Student: The surface in question belongs to a bacterial DUF1902 domain-containing protein, where a nanobody covers some strand and loop residues and one face of a helix.

The target sequence is: MEYIIKINWDNEAGVWIATSDDIRGLVLESGSIDALMERVRYAVPDLLQENNQIPHNQTTLHFCAEKSERMYA

The starting nanobody is: QVQLQESGGGLVQAGGSLRLSCAASGSISRFNNMGWYRQAPGKQRELVAVIIRDVTKYADSVKGRFTISRDNAKNTVYLQMDSLRPEDTAVYYCNARDYGPDPEKYWGQGTQVTVSS

Structure prediction before any mutation:
Amino acid sequence: MEYIIKINWDNEAGVWIATSDDIRGLVLESGSIDALMERVRYAVPDLLQENNQIPHNQTTLHFCAEKSERMYA
Amino acid sequence: QVQLQESGGGLVQAGGSLRLSCAASGSISRFNNMGWYRQAPGKQRELVAVIIRDVTKYADSVKGRFTISRDNAKNTVYLQMDSLRPEDTAVYYCNARDYGPDPEKYWGQGTQVTVSS
Repeated sequence: MEYIIKINWDNEAGVWIATSDDIRGLVLESGSIDALMERVRYAVPDLLQENNQIPHNQTTLHFCAEKSERMYA
Repeated sequence: QVQLQESGGGLVQAGGSLRLSCAASGSISRFNNMGWYRQAPGKQRELVAVIIRDVTKYADSVKGRFTISRDNAKNTVYLQMDSLRPEDTAVYYCNARDYGPDPEKYWGQGTQVTVSS
């Protein structure tokens, strides 16, 4: 079972935000992508249980991260 | 240990407004993730809104009508509910979470919100 985790930079908050369309209620933040992925790994089992989405087999987390930055010359 | 106390629920006519409060006490410093969930009779509990630092997210069904906010000085999270509809009728639960290596979560006892037509 593969769950897609989207990681986007929030300029106003100054943090990375993790969300997922596959896992209801997943909204997490961190200033570090590595720390954010760690928090997601701890959050997923809890949220899947709350949502009655418990997988029968192996679970794969697919992290997609992007950040747009404007550069001036 | 964390204790969460909700208040502000009640009966209101459709189109009306309510403001829910959730006062947090105890060892709350590590619980940046706070939110509101609701459960209607015969349905599963669902996310309404979550606040993490200054970042807020809402369920699609309440976006534009509900506003979550936090007063750090009072350790209190609020849910301002405007333009209420009968389908918003539910028990509303405050929640605090920490997603470290040993995840923990706490729930309030819930406050009933009833929206009559």

How do they meet?

Tutor: Numbering each chain sequentially, without an antibody scheme, CDR1 and CDR2 lie around the target's V27, L28 and E29. CDR3 faces the helix carrying the target's Y42, D46 and E50. Every structure and outcome here is computed, not measured.

Student: Which way do N32D, I52A and R53N together move binding?

Tutor: It is predicted to stay about level, so the starting design remains the baseline. Binder position 32, previously without a steady contact, now meets target L28 and forms a salt bridge with target R39. However, binder A52 loses target L28 and E29, and binder N53 trades a salt bridge to that glutamate for a hydrogen bond. Gains and losses may cancel.

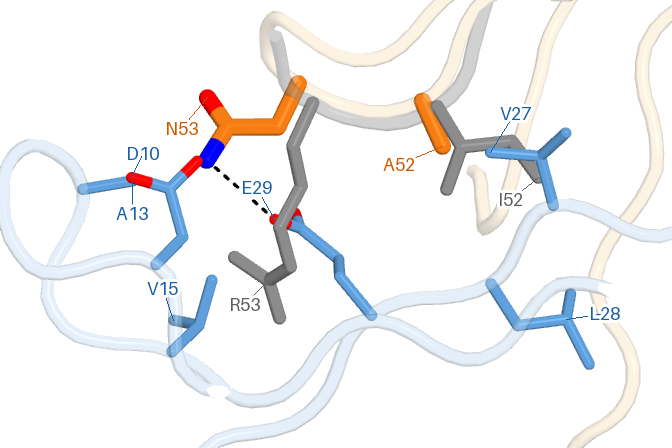
R53N and I52A near target V27, L28 and E29, with old side chains gray, new ones orange and target residues blue. Each close-up shows one of several predicted models, with close polar atoms joined by dashes; the text follows the consensus of the predictions, so the two can differ.

Student: How would you describe the impact of Y99L with K105R?

Tutor: Negative, by prediction. Binder Y99 lies against target L28, Y42 and A43 and hydrogen-bonds to target D46, while binder K105 pairs with target D46 and E50. The mutant cannot be placed reliably. Arginine keeps the charge, so I suspect the lost tyrosine, though the edits are not separated.

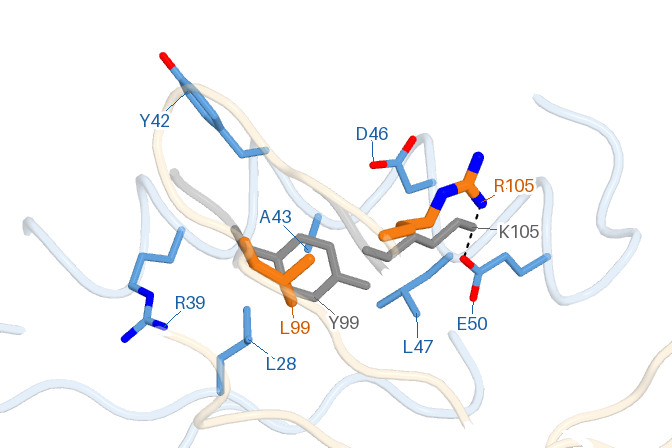
Y99L and K105R near target Y42, D46 and E50.

Student: How does K57T fare against the baseline?

Tutor: About equally in the prediction, and it is not kept. Lysine and threonine both rest against target V27, so that contact apparently needs neither length nor charge.

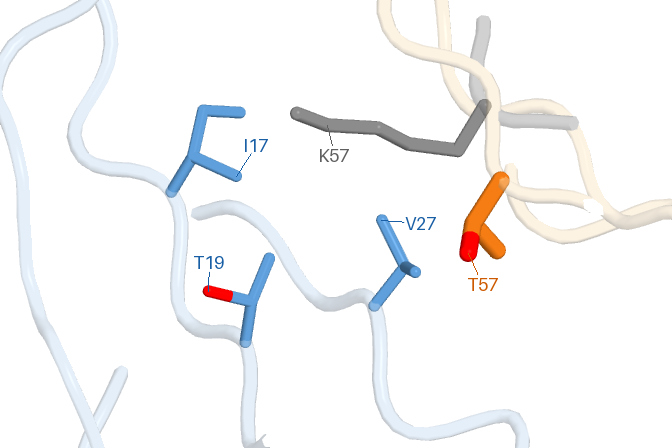
K57T beside target I17, T19 and V27.

Student: Is binding preserved, improved or reduced after P103D?

Tutor: Predicted binding is reduced, and the complex becomes uncertain. Binder P103 has no steady target contact, so contacts do not explain this. Proline may shape CDR3, or aspartate may be unwelcome near the acidic helix.

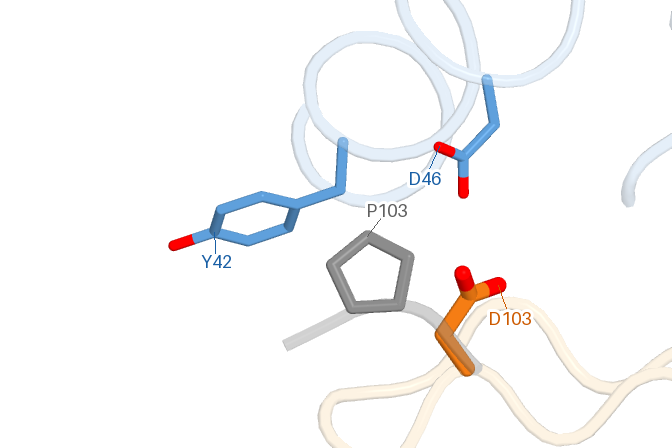
P103D with target Y42 and D46.

Student: Characterise the effect of N33W, Y99M and P101Y.

Tutor: Unfavourable: binding is expected to suffer, and no dependable arrangement emerges. The edits replace binder N33, which hydrogen-bonds to the backbone of target V27, along with the tyrosine against the helix and the proline against target Y42. Any of the three could be responsible.

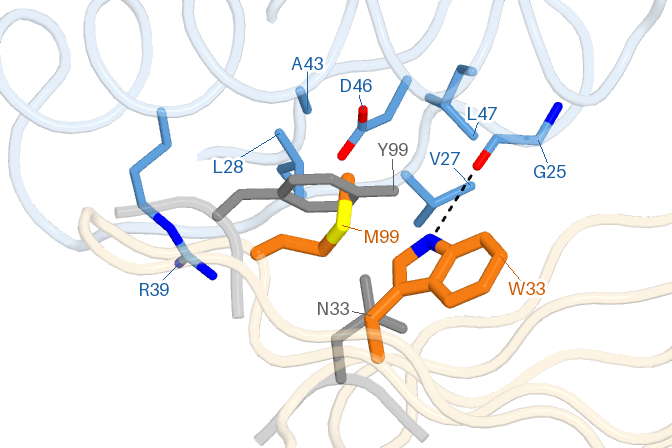
Y99M and N33W near target V27, L28 and D46.

Student: Is Y99D better, worse or a tie?

Tutor: Worse, as modelled, with no trustworthy placement. This isolates binder Y99. Aspartate has no ring to cover target L28, Y42 and A43, and it would bring negative charge toward target D46, the tyrosine's hydrogen-bond partner. Both changes plausibly hurt.

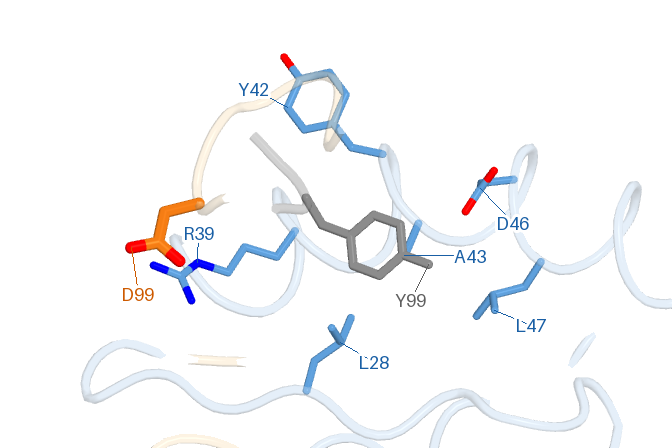
Y99D overlaid on the earlier pose, near target L28, Y42, A43 and D46.

Student: In what direction, if any, does G100L move binding?

Tutor: Downward, in the prediction. Binder G100 only grazes target Y42, and the mutant's position is unresolved, leaving no contacts to explain the loss. A branched side chain may fit this part of the loop poorly.

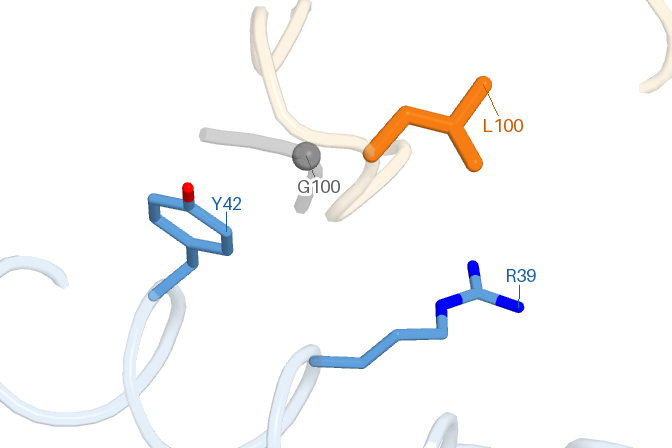
G100L near target R39 and Y42.

Student: What is the impact of V50G, R53H and V55L?

Tutor: Most likely negative for predicted binding, with the docking unclear. In the baseline, binder V50 touches target V27, binder R53 forms a salt bridge with target E29, and binder V55 meets target I17. Removing one side chain, weakening a charge and enlarging another side chain could each disturb CDR2's fit.

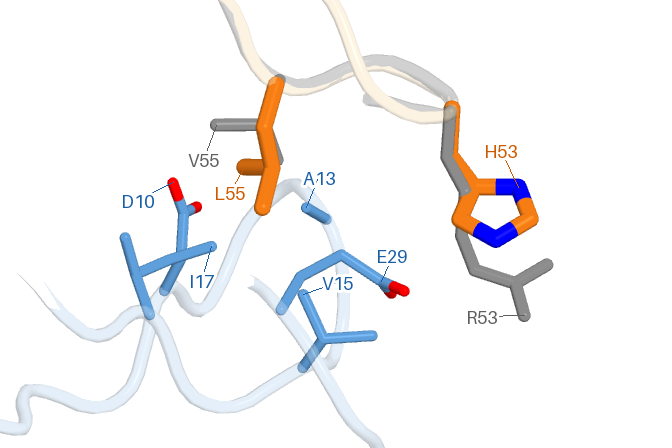
R53H and V55L overlaid on the earlier pose, near target I17 and E29.

Student: How does G100Y compare with the baseline?

Tutor: It is predicted to fare better and becomes the baseline. Where glycine hardly reaches the helix, tyrosine lies against target E38, R39 and Y42, although binder P101 loses its contact there. Since leucine fares worse, the flat ring or its hydroxyl may matter more than bulk. Elsewhere, binder N32 now meets target E29, and binder D54 approaches the similarly charged target D10 and E12.

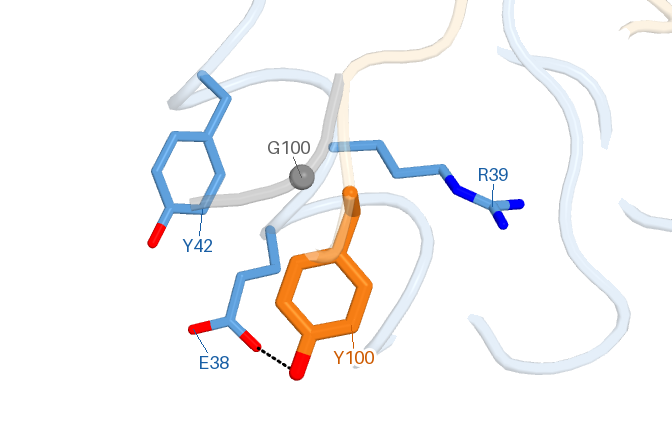
G100Y beside target E38, R39 and Y42.

Student: Do N32D and K57T preserve, improve or reduce binding?

Tutor: They greatly reduce predicted binding, leaving no reliable complex. In this baseline, binder N32 hydrogen-bonds to target E29, and binder K57 has a salt bridge to target D21. Aspartate could repel that glutamate, and threonine cannot keep the bridge. Both edits appear in earlier ties, so their surroundings seem to matter.

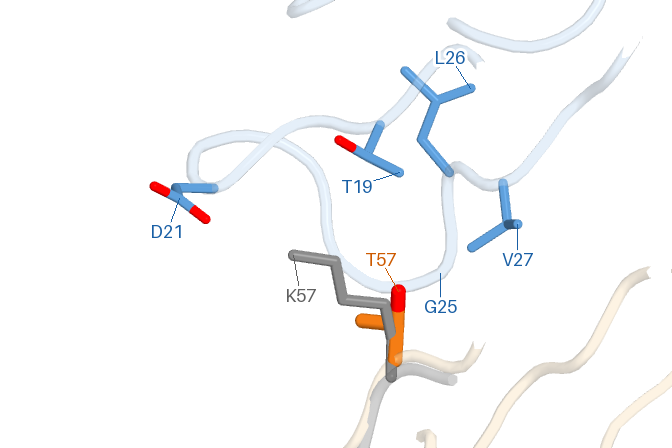
K57T near target T19, D21 and V27.

Student: How would you characterise D54F with K57T?

Tutor: Unfavourable: computed binding suffers. Binder F54 removes the negative charge near target D10 and E12, but only brushes the latter. Binder T57 touches target G25 and V27 while giving up target T19 and D21. Losing the salt bridge may outweigh any relief from repulsion.

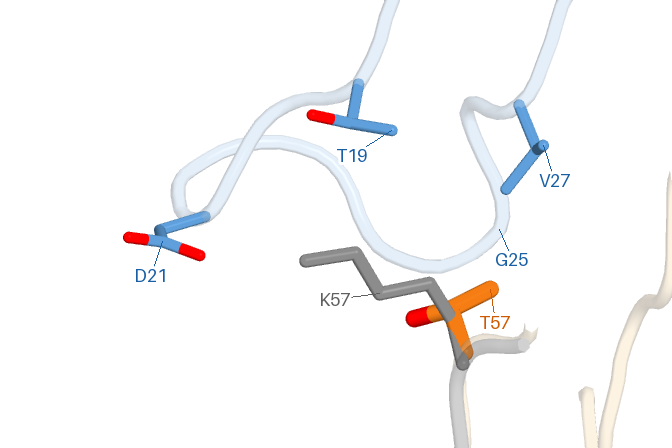
K57T among target T19, D21, G25 and V27.

Student: Better, worse or tie for N32D, I52A and V55P?

Tutor: Better, by prediction, and all three join the baseline. Binder D32 leaves target E29 for target L28 and a salt bridge with target R39. The smaller binder A52 still touches target V27 and E29, and binder P55 adds target E29 to the valine's contacts. The binder's framework also engages target E50 through Y37 and R45. The smaller CDR2 residue and rigid proline may let the nanobody settle differently, but no edit earns the credit alone.

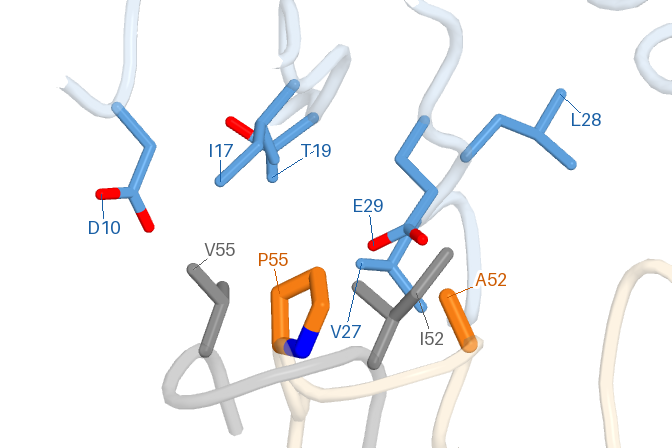
V55P and I52A near target I17, V27 and E29.

Student: Which way do D32Y, K57H and K105V take binding?

Tutor: Steeply downward, as computed, with no convincing placement. Binder D32 can no longer pair its charge with target R39, nor binder K105 with target D46 and E50. Binder K57's hydrogen bond to the backbone of target S20 is also at risk. Lost charge pairing is a reasonable explanation.

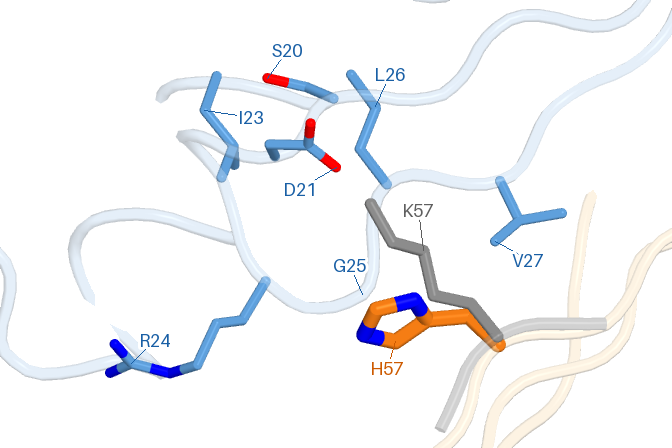
K57H near target S20, D21 and V27.

Student: How would you describe the impact of V50L?

Tutor: Strongly negative in the prediction, and the binder's position becomes doubtful. Binder V50 sits against target G25 and V27. Leucine is also hydrophobic, but longer and differently branched, which suggests there is little spare room.

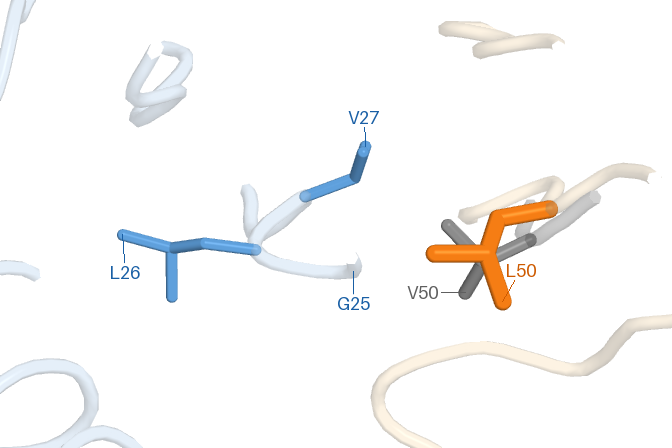
V50L beside target G25, L26 and V27.

Student: How does the mutant with K57T and Y100G fare?

Tutor: Better, as modelled, so both edits carry forward. Binder T57 gives up the hydrogen bond to target S20 and lies against target G25 and V27. Restoring glycine sheds the tyrosine's helix contacts, but binder Y99 regains its hydrogen bond to target D46, and binder D32 fits more closely against target R39. The tyrosine's earlier benefit may depend on its background, though this pair does not isolate either edit.

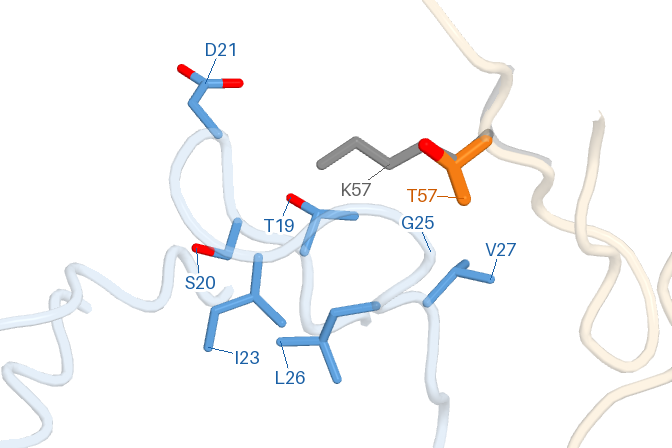
K57T near target S20, G25 and V27.

Student: Is binding preserved, improved or reduced with A52G, P55T and D102G?

Tutor: Predicted binding is sharply reduced. Binder G52 scarcely reaches target V27 and E29, binder T55 loses target E29, and binder D32 loses its close packing with target R39. Binder position 102 has no steady contact either way. Thinner packing and more flexible loops may both contribute.

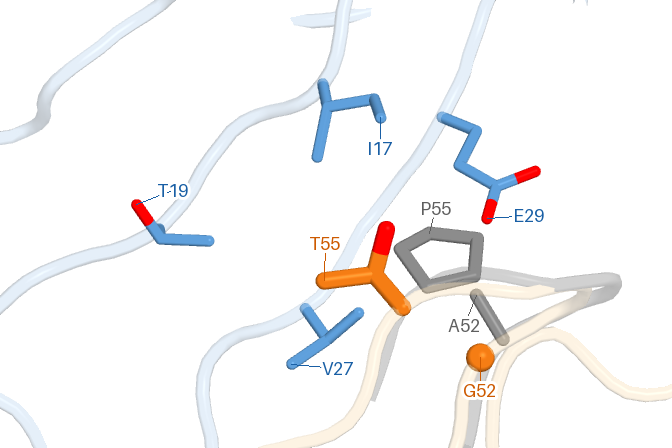
P55T and A52G near target I17, V27 and E29.

Student: Characterise the effect of P55V with P101V.

Tutor: Very unfavourable for expected binding, with no well-defined complex. Binder P55 contacts target I17, V27 and E29, whereas binder P101 only skims target Y42. Proline restricts the backbone, so either replacement might cost loop shape as well as contact.

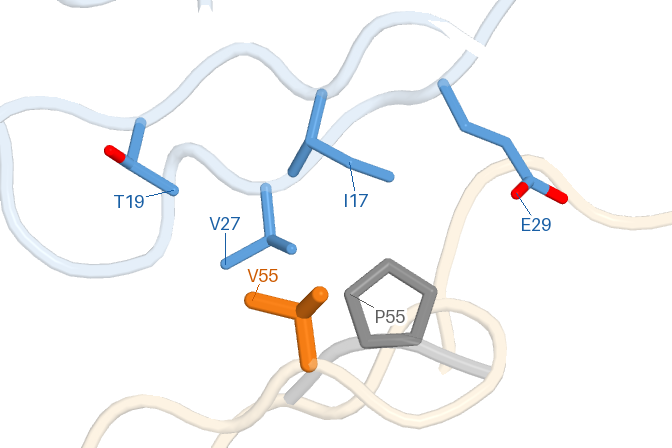
P55V beside target I17, V27 and E29.

Student: Would you tag G100E with K105E as better, worse or a tie?

Tutor: Worse, by prediction. Binder E100 makes as little contact with target Y42 as glycine does. Binder E105 puts negative charge beside target D46 and E50, where lysine forms salt bridges, and binder Y99 loses its hydrogen bond. Repulsion is the likeliest reading, although the edits come together.

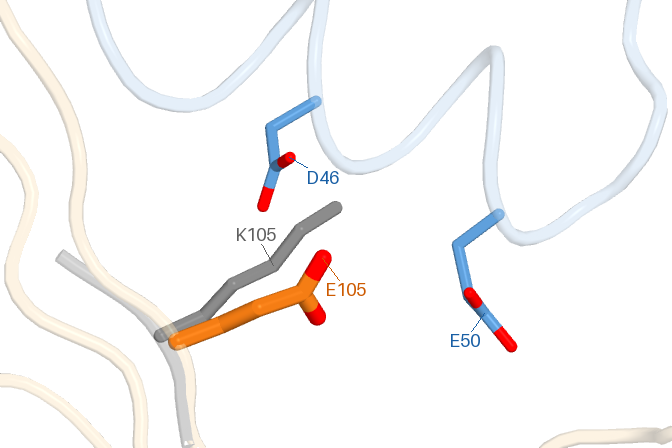
K105E near target D46 and E50.

Student: Which design comes out best overall?

Tutor: The baseline carrying N32D, I52A, V55P and K57T, with glycine back at position 100. It is predicted to bind far better than the start, and its modelled interface is moderately confident.

Its sequence is: QVQLQESGGGLVQAGGSLRLSCAASGSISRFDNMGWYRQAPGKQRELVAVIARDPTTYADSVKGRFTISRDNAKNTVYLQMDSLRPEDTAVYYCNARDYGPDPEKYWGQGTQVTVSS

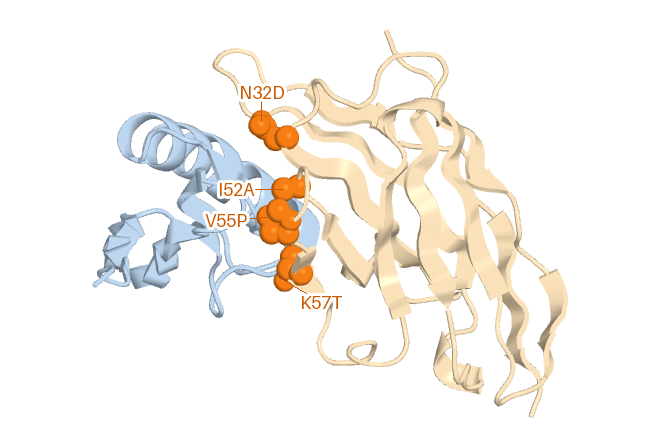
The whole final complex, with the target pale blue, the binder pale orange and side chains that differ from the start as orange spheres.

Student: So what does this target want from a binder?

Tutor: Along the helix, the predictions favour complementary charges: binder R97 and K105 against target D46 and E50, binder R45 against target E50, and binder D32 against target R39. They also favour tyrosine at binder position 99, supplying both a ring and a hydrogen bond.

Around target V27, they favour compact side chains, namely binder V50, A52, P55 and T57 in combination, with binder N33 bonding to the target's backbone. The preferences at binder positions 57 and 100 appear to depend on the rest of the design.

In the binder, they argue against leucine at 50 or 100, aspartate at 99 or 103, and combinations that remove the positive charge at 105 or replace the proline at 55.